# An antibody Fv against a Nitrososphaerota acylphosphatase

The starting design is an antibody Fv of 221 residues that lies across helices, a loop and a neighbouring strand of its target, an acylphosphatase from Nitrososphaerota. All structures and binding outcomes described here are computed rather than measured.

Target sequence, possibly a single domain of the protein: MQKKNVNFRDSKDSKNSENDGKEKISVLLLVTGKVQGVYFRFNLQQIAKKNSVVGWVRNLPDGRVEALLEGNKGDVDKVIEWSKMGPENARVDEVKTDYLQYEGKFSDFIIQHDEP

Starting design: VH: EVQLQQSGPELVQPGASVKISCKTSGYTITDYAMHWVKQSHGKSLEWIGGILPEYGRISYKQSFKDKATLTVDKSSSTAYMELNSLTSEDSAVYYCATRFFRYWGQGTLVTVSA VL: DILLTQSPAILSVSPGERVSFSCRASQSVGDEVHWFQQRINGSPRLLIEYASDLVSGIPSRFSGSGSGTDFTLTINSVESEDIADYYCQQGGGFIRTFGSGTKLEIK

Predicted structure:
């Protein structure tokens, strides 16, 4: 069920869109820190749903959290900003973003369980 | 036309507390983090902390954890920072900033007199 | 704690010259370095975000480059209005760190 996580892109090229919050974007998120075992995925799902952001989130074997966020730029930005702080018991050291081509393949925000 | 209007300069005695306000307009205060930054005379910028008002979550630089208290009053669209137990080392200009540091207040000068 | 070191502390140039500002992080920060200008008696102003993304309304003579630990802000033809202090900031998480700053002077 795991999405391919290679081809991580430099997020700066995607950031030169100066449009308001209505542009549809797709962002691959990598969260580094004490971020597993702290309800990060559950809280991210709730925040994403609250902001009409679709996609998925999963734990990586190396201890990071990975997520795909699709939606309006303004809504996705709010989810990214929350992710930089995370839930109460997390310590978020870094959130790396990679802006991808929006494909519109998702209808919900789901928690993916671990790798094969 | 996002604007951050800070309260005016403060002259205070050592040991006192001061509460600086940052009134926002042109956006919804709960949509973005509010950050606070210290700048002592002739020195660099120093991040104090930030608040996510929608979620009530606050993060402080460790050195400010017992010095600063961040709050937001959603009904007045105003963020606050309170500094306690003031010493001469707290004399500085203090800024609020929001929307990923795209918008800054004009700064509030705090002078702690000897 | 991530330390940002800016060098040199002071740059003195003539109008029209190209100038570069250096920012070095104590550990890799990807592209999460942002650049600010602060004119005398002014508030900081965001110039560049994510190492190289020029902020809307900032003149195109400003550019940024770098990733990992070494970052550069460049003004390709300095104008008198560019007299200011320049700061880098790291923001990979919610906690932010500012560099020590570089003062730009015009000869």
């Amino acid at each position: 069920m795991q999405k391919k996580n290679v081809n991580f892109r430099d997020s700066k090229d995607s950031k030169n869109s100066e449009n308001d919050g209505k542009e549809k974007i797709s962002v691959l998120l990598l969260v580094t820190g004490k971020v597993q075992g702290v309800y990060f995925r559950f809280n991210l799902q709730q925040i994403a749903k609250k902001n009409s952001v679709v996609g998925w989130v999963r734990n990586l074997p190396d201890g990071r959290v990975e997520a795909l966020l699709e939606g309006n730029k303004g809504d996705v930005d709010k989810v990214i900003e929350w992710s930089k702080m995370g839930p109460e018991n997390a310590r978020v050291d870094e959130v790396k973003t990679d802006y991808l081509q929006y494909e519109g393949k998702f209808s919900d925000f789901i928690i993916q369980h671990d790798e094969p | 036309e996002v604007q951050l209007q800070q309260s005016g300069p403060e002259l205070v005695q050592p040991g006192a507390s001061v509460k600086i306000s940052c009134k926002t307009s042109g956006y919804t205060i709960t949509d973005y983090a509010m950050h606070w930054v210290k700048q002592s005379h002739g020195k660099s910028l120093e991040w104090i902390g930030g608040i996510l008002p929608e979620y009530g979550r606050i993060s402080y630089k460790q050195s400010f954890k017992d010095k600063a208290t961040l709050t937001v009053d959603k009904s007045s669209s105003t963020a606050y920072m309170e500094l306690n137990s003031l010493t001469s080392e707290d004399s500085a200009v203090y800024y609020c900033a929001t929307r990923f540091f795209r918008y800054w207040g004009q700064g509030t000068l705090v002078t702690v007199s000897a | 704690d991530i330390l940002l070191t800016q060098s040199p502390a002071i740059l003195s140039v003539s109008p029209g010259e190209r100038v570069s500002f250096s920012c070095r992080a104590s550990q890799s920060v990807g592209d999460e370095v942002h650049w600010f200008q602060q004119r005398i008696n002014g508030s900081p102003r965001l110039l560049i975000e994510y190492a190289s993304d020029l902020v809307s309304g900032i003149p195109s003579r400003f550019s940024g480059s770098g990733s990992g630990t070494d970052f550069t802000l460049t003004i390709n033809s300095v104008e008198s209005e560019d007299i200011a202090d320049y700061y880098c900031q790291q923001g990979g998480g919610f906690i932010r760190t500012f560099g020590s700053g570089t003062k730009l002077e015009i000869k």

Binder residues carry the prefix H: for the heavy chain or L: for the light chain, and target residues carry none. Numbering runs sequentially along each chain and follows no antibody scheme.

The heavy chain covers the helices. H:D31 and H:E54 form salt bridges with K78 and K50, respectively, while H:A33, H:L52 and H:F100 gather around E81. H:Y55 rests against I47 and W82, and H:R57 reaches the loop beyond M85. The light chain surrounds K84 with H-bonds from the backbones of L:G91 and L:F94, a salt bridge from L:E32 and a nearby like charge from L:R96. L:G92 meets the strand at V95.

Each trial is compared with the baseline, the best design so far.

Trial 1. The swap is G to S at position L:91, where the glycine backbone hydrogen-bonds to K84. The variant is predicted to underperform the baseline by a wide margin, and glycine stays. No reliable pose emerges. There may be no room for a side chain here, or the loop may need a backbone shape that glycine adopts most easily.

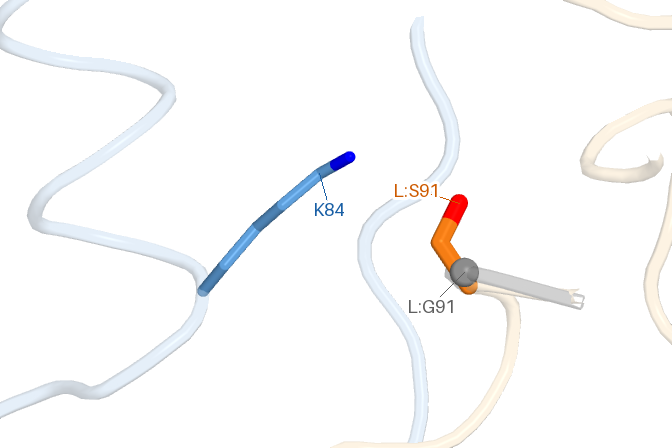
G to S at L:91 is overlaid on the earlier pose beside K84, with the old residue gray, the new one orange and the target blue. Here and below, any dashes link polar atoms that lie close in one sampled model; the discussion ignores those that don't recur across predictions.

Trial 2. The swaps are E to L at position H:54 and E to N at position L:32, replacing the salt-bridge partners of K50 and K84. They likely make the Fv a looser binder than the baseline and are set aside. The new contacts are uncertain. Leaving the lysines without counter-charges is a plausible cost, though neither swap is tested alone.

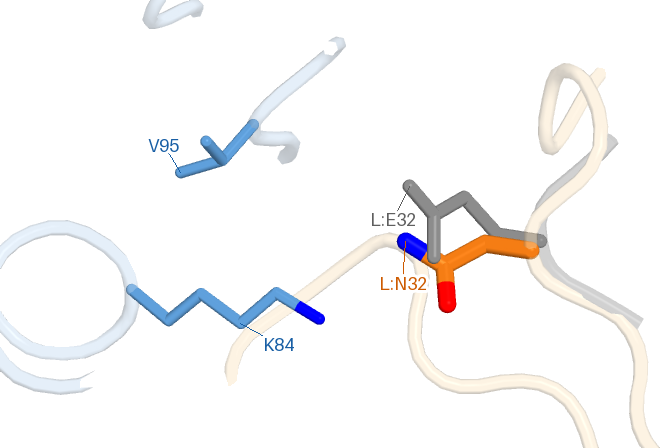
E to N at L:32 is overlaid on the earlier pose, with K84 and V95.

Trial 3. F to L at position H:100 comes with G to L at position L:92. The phenylalanine lies against E81, and the glycine shares a backbone hydrogen bond with V95. The pair is predicted to weaken binding greatly, so the baseline stands. The variant cannot be placed with confidence, and either the lost ring or the added bulk beside the strand could be responsible.

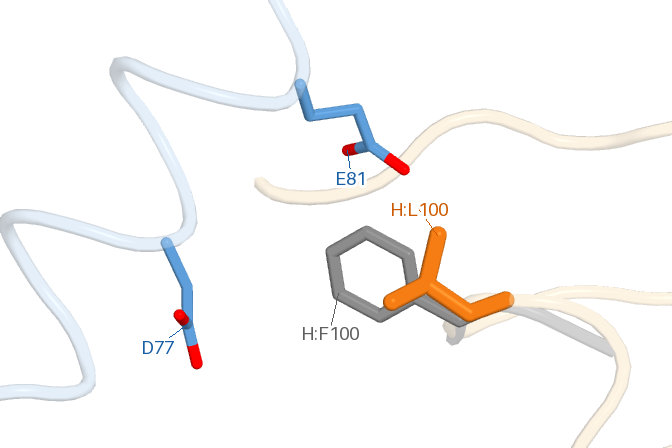
F to L at H:100 is overlaid on the earlier pose, with D77 and E81.

Trial 4. F to L at position H:100 now stands alone, replacing the ring that covers E81. In the model, this binder engages the target less tightly than the baseline does, and it is dropped. Its pose is unresolved. Leucine is still hydrophobic, so the loss suggests that the size or flat face of phenylalanine matters against this helix.

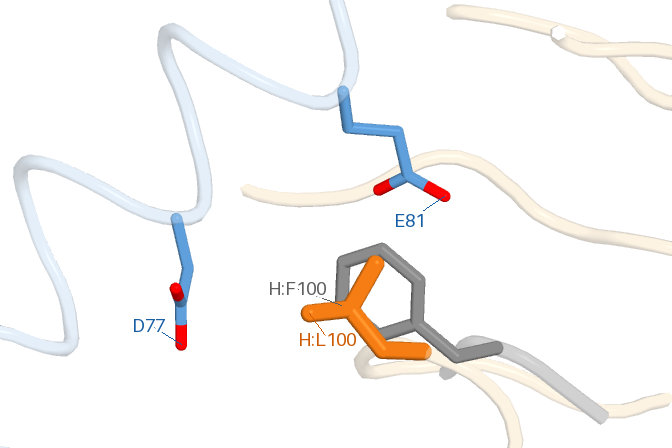
F to L at H:100 is shown with D77 and E81.

Trial 5. Y to F at position H:32 accompanies F to L at position H:100. The tyrosine only grazes E81, on which H:F100 rests. The variant loses a great deal of predicted affinity and is not kept. Since the drop exceeds that of trial 4, the tyrosine hydroxyl appears to matter, at least alongside H:L100. No dependable structure shows why.

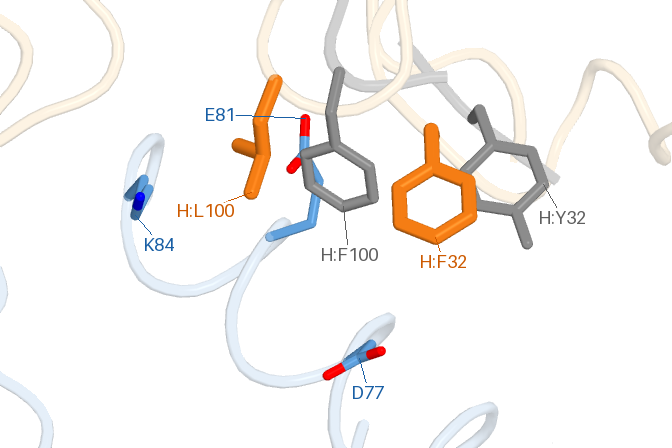
Y to F at H:32 and F to L at H:100 appear with D77, E81 and K84.

Trial 6. The swap is F to S at position H:100, putting a small polar group in place of the ring against E81. Computationally, this binder compares very unfavorably with the baseline, which remains. Its contacts cannot be assigned. Serine costs more than leucine does, consistent with a site that rewards nonpolar coverage even over an acidic residue.

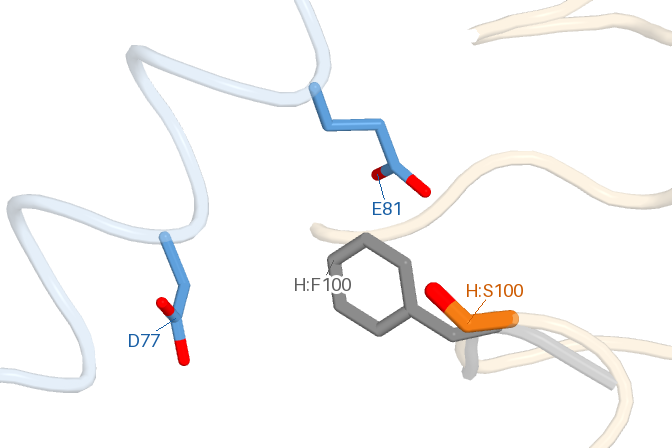
F to S at H:100 is overlaid on the earlier pose near D77 and E81.

Trial 7. The swaps are R to I at position H:57 and D to Q at position L:53. The arginine lies along M85, P87 and E88 and hydrogen-bonds to the G86 backbone, whereas the aspartate has no consistent contact. The variant is predicted to fall far short of the baseline and is discarded. Its placement is uncertain. Isoleucine lacks arginine's reach and side-chain donors, making it the likelier cause, though an unproven one.

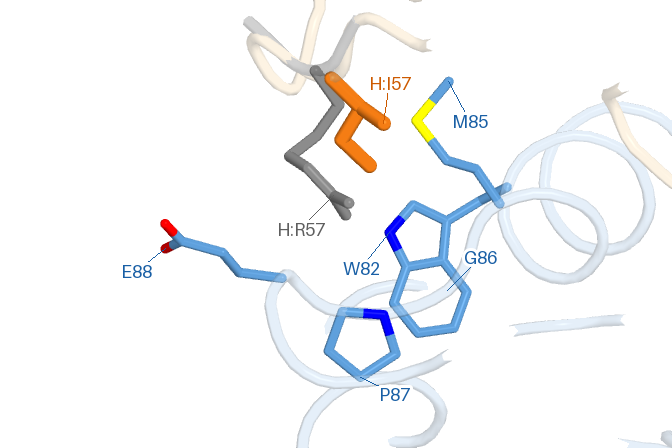
R to I at H:57 is overlaid on the earlier pose, with W82, M85, G86, P87 and E88.

Trial 8. E to Q at position H:54 is paired with F to S at position L:94. The glutamate bridges to K50, while the phenylalanine covers K84 and M85 and bonds to K84 backbone to backbone. The result is likely a looser binder, and the baseline holds. With no trustworthy pose or single-swap comparison, the lost charge and the lost aromatic surface both remain possible causes.

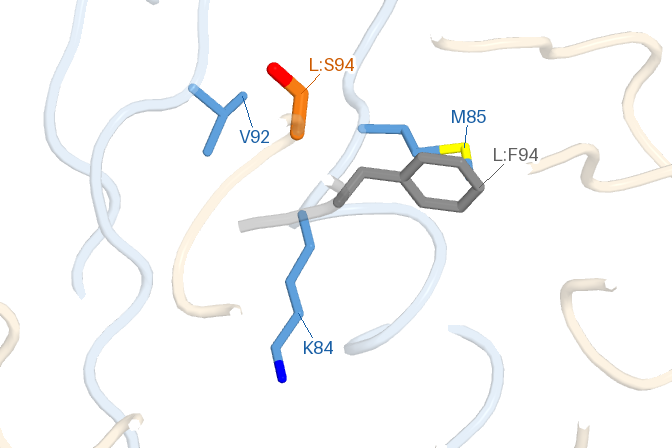
F to S at L:94 is shown with K84, M85 and V92.

Trial 9. The swaps are G to S at position L:30 and D to R at position L:53. The glycine just brushes E94, and the aspartate has no regular partner. Together they greatly strengthen predicted binding, and the variant becomes the baseline. L:S30 hydrogen-bonds to E94, and L:R53 lies against Y99. The pose shifts, so that H:F100 also reaches D77 and H:R57 leaves E88. A hydroxyl suits a carboxylate and arginine suits an aromatic face, so both swaps may extend the hold on the strand, in unknown shares.

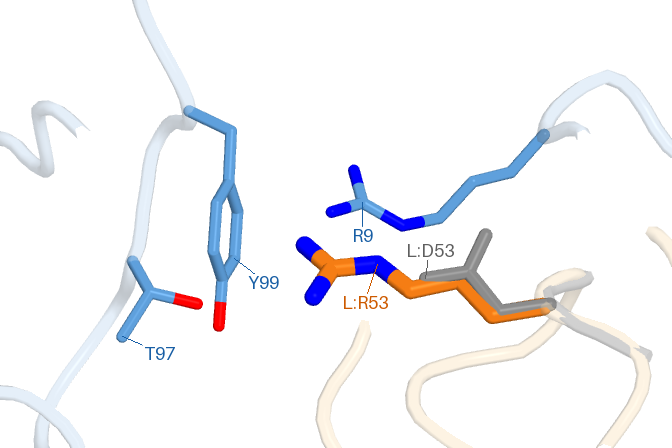
D to R at L:53 is shown with R9, T97 and Y99, the old binder overlaid on the new pose.

Trial 10. G to S at position L:91 is applied to the new baseline, where the glycine backbone still bonds to K84. This binder is expected to engage the target far less tightly, and glycine is retained. Again no clear pose results. The same loss in two backgrounds suggests a local constraint on space or loop shape.

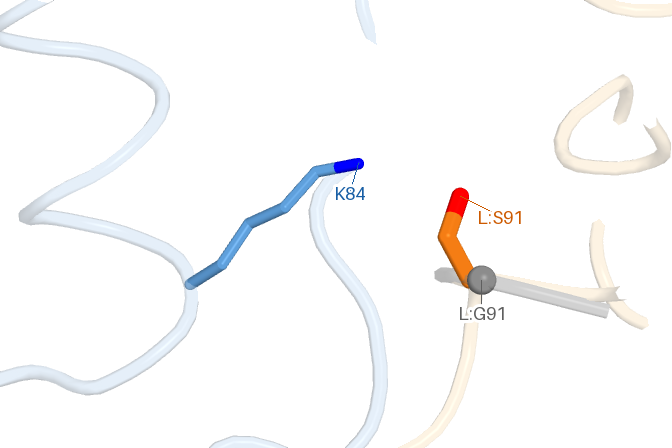
G to S at L:91 is overlaid on the earlier pose next to K84.

Trial 11. The swaps are F to W at position H:100, which contacts D77 and E81, and F to W at position L:94, which covers K84 and M85. The variant loses predicted affinity heavily and is set aside. Its geometry is uncertain, but at least one site may be unable to accommodate the larger indole ring.

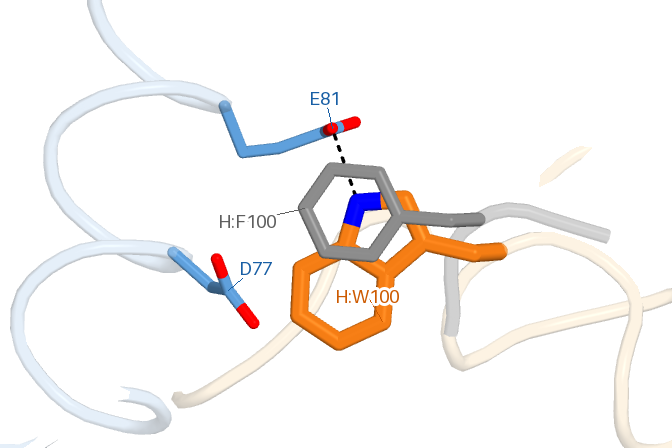
F to W at H:100 is shown with D77 and E81.

Trial 12. The swap is R to N at position H:99, a residue with no lasting target contact. Computationally, the variant compares favorably with the baseline and replaces it. The asparagine has no steady partner either. The pose shifts and brings H:R102 near the like charge of K73, so the contacts do not explain the gain. An indirect effect on the loop carrying H:F100 is possible.

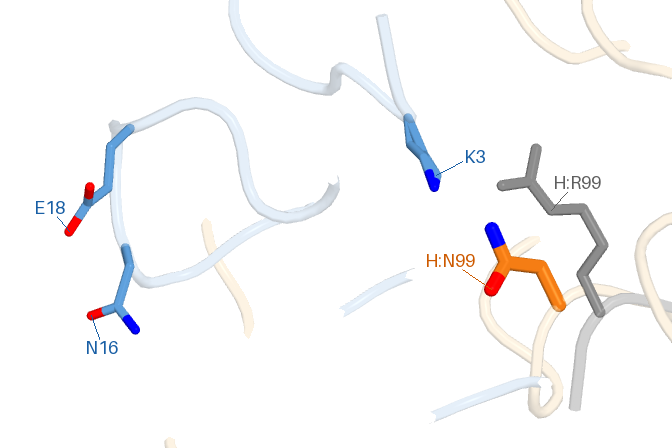
R to N at H:99 is shown with K3, N16 and E18.

Trial 13. The swap is G to L at position L:93, where glycine lightly touches K84, V92, D93 and E94. The binder is predicted to underperform the baseline severely and is not carried forward. It has no well-defined pose. Leucine may crowd the strand or distort a loop whose neighbouring residues bond to the target through their backbones.

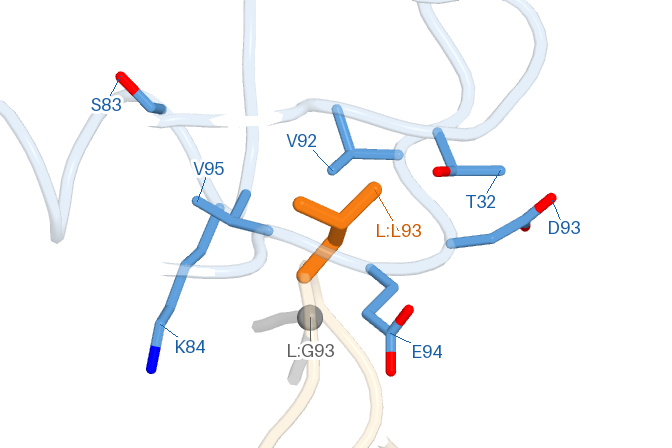
G to L at L:93 is overlaid on the earlier pose, among residues including K84, V92, D93 and E94.

Trial 14. The swap is G to D at position L:92, the backbone partner of V95. It likely makes the Fv a much looser binder, and the baseline is unchanged. The backbone bond survives, but the aspartate presses against E94. Repulsion between the carboxylates is a reasonable explanation, and bulk may also count, since the leucine-bearing variant of trial 3 fares poorly too.

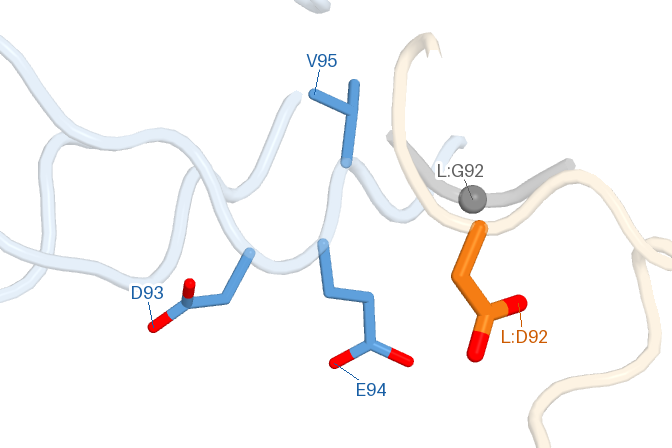
G to D at L:92 is shown with D93, E94 and V95.

Trial 15. I to T at position H:58 joins F to L at position H:100. The isoleucine skims M85, and the phenylalanine rests on D77 and E81. The pair sharply weakens modelled binding and is dropped. Both new residues keep those contacts in a shifted pose. H:Y32 now meets K78, H:H35 hydrogen-bonds to E81 and H:R102 forms a salt bridge with D77, while H:L52 leaves E81. These changes do not account for the loss, although its direction agrees with trial 4.

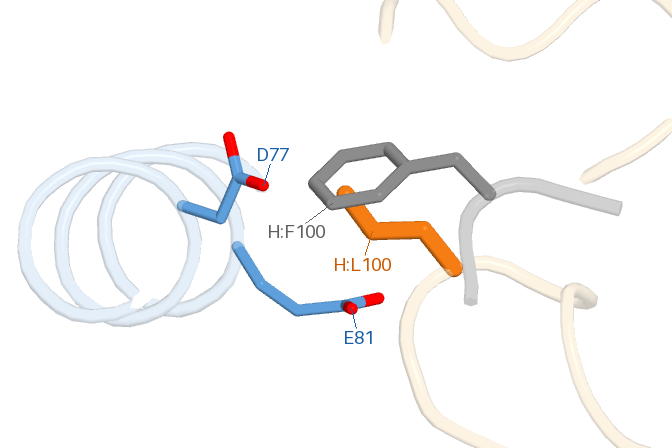
F to L at H:100 appears beside D77 and E81.

Trial 16. The swaps are A to I at position H:33 and L to S at position L:54. The alanine sits against E81 and bonds to it through its backbone, while the leucine has no persistent contact. The variant is predicted to engage the target much less tightly, so the baseline stays. No pose is secure. Isoleucine may crowd E81, but an effect of the light-chain swap cannot be excluded.

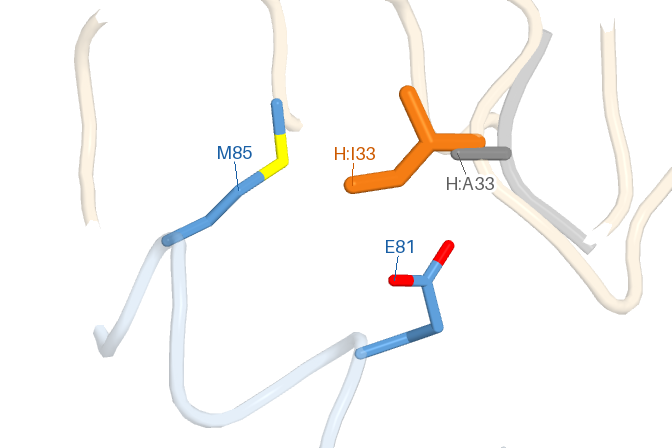
A to I at H:33 is shown with E81 and M85.

Trial 17. A to I at position H:33 comes with E to N at position L:32, altering both the alanine against E81 and the salt-bridge partner of K84. The variant roughly keeps its predicted affinity and does not displace the baseline. It adopts a different pose, with H:I33 against target residues L28, D98 and L100, and L:N32 just reaching T97 and Y99. The new hydrophobic contact may compensate for those given up, so the tie is no evidence that the original site tolerates these swaps.

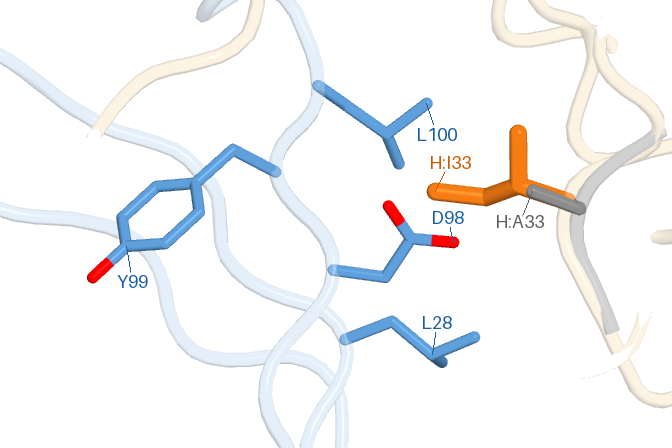
A to I at H:33 is shown with target residues L28, D98, Y99 and L100, the old binder overlaid on the new pose.

Trial 18. The swaps are R to K at position H:57, which touches M85 and bonds to the G86 backbone, and E to D at position L:32, which pairs with K84. Computationally, this binder compares very poorly with the baseline and is rejected. The pose shifts, and lysine retains the arginine's contacts. Aspartate, however, loses K84 and sits against the like-charged E94. This points to the shorter acid as the likelier cause, although the swaps are not separated.

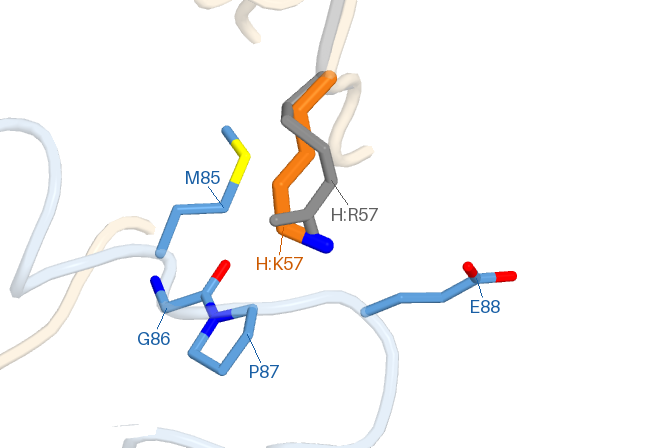
R to K at H:57 is shown with M85, G86, P87 and E88.

The best design overall is that of trial 12, carrying G to S at position L:30, D to R at position L:53 and R to N at position H:99. Its predicted binding is far better than that of the starting design, and its interface is modelled with moderate confidence.

Final design: VH: EVQLQQSGPELVQPGASVKISCKTSGYTITDYAMHWVKQSHGKSLEWIGGILPEYGRISYKQSFKDKATLTVDKSSSTAYMELNSLTSEDSAVYYCATNFFRYWGQGTLVTVSA VL: DILLTQSPAILSVSPGERVSFSCRASQSVSDEVHWFQQRINGSPRLLIEYASRLVSGIPSRFSGSGSGTDFTLTINSVESEDIADYYCQQGGGFIRTFGSGTKLEIK

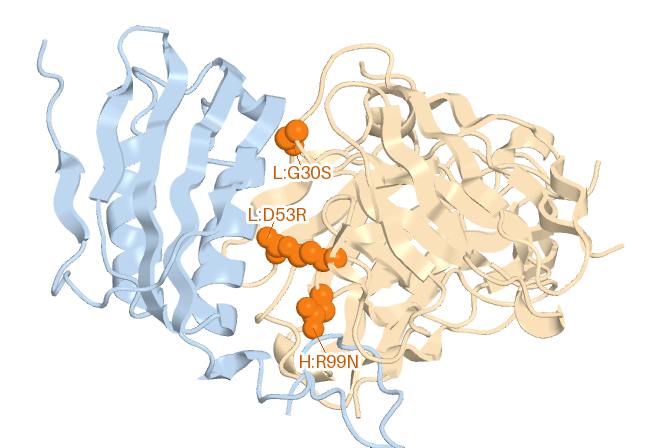
The whole final complex has the target pale blue, the binder pale orange and the side chains that differ from the start as orange spheres.

On the helices, the predictions favor phenylalanine at H:100 over D77 and E81, and probably a small residue at H:33. The best model also keeps acids at H:31 and H:54 opposite K78 and K50, hydrophobic or aromatic side chains at H:52, H:55 and L:94 over I47, W82 and M85, and a long hydrogen-bond donor at H:57 for G86.

Around K84 and the strand, they favor glycines at L:91 to L:93 and an acid with glutamate's reach at L:32. Serine at L:30 and arginine at L:53, supported only as a pair, extend the interface to E94 and Y99. Asparagine is preferred to arginine at H:99, apparently for indirect reasons.

The predictions argue against adding side chains to the glycine run, shrinking H:100, enlarging both interface phenylalanines together, or placing a negative charge against E94.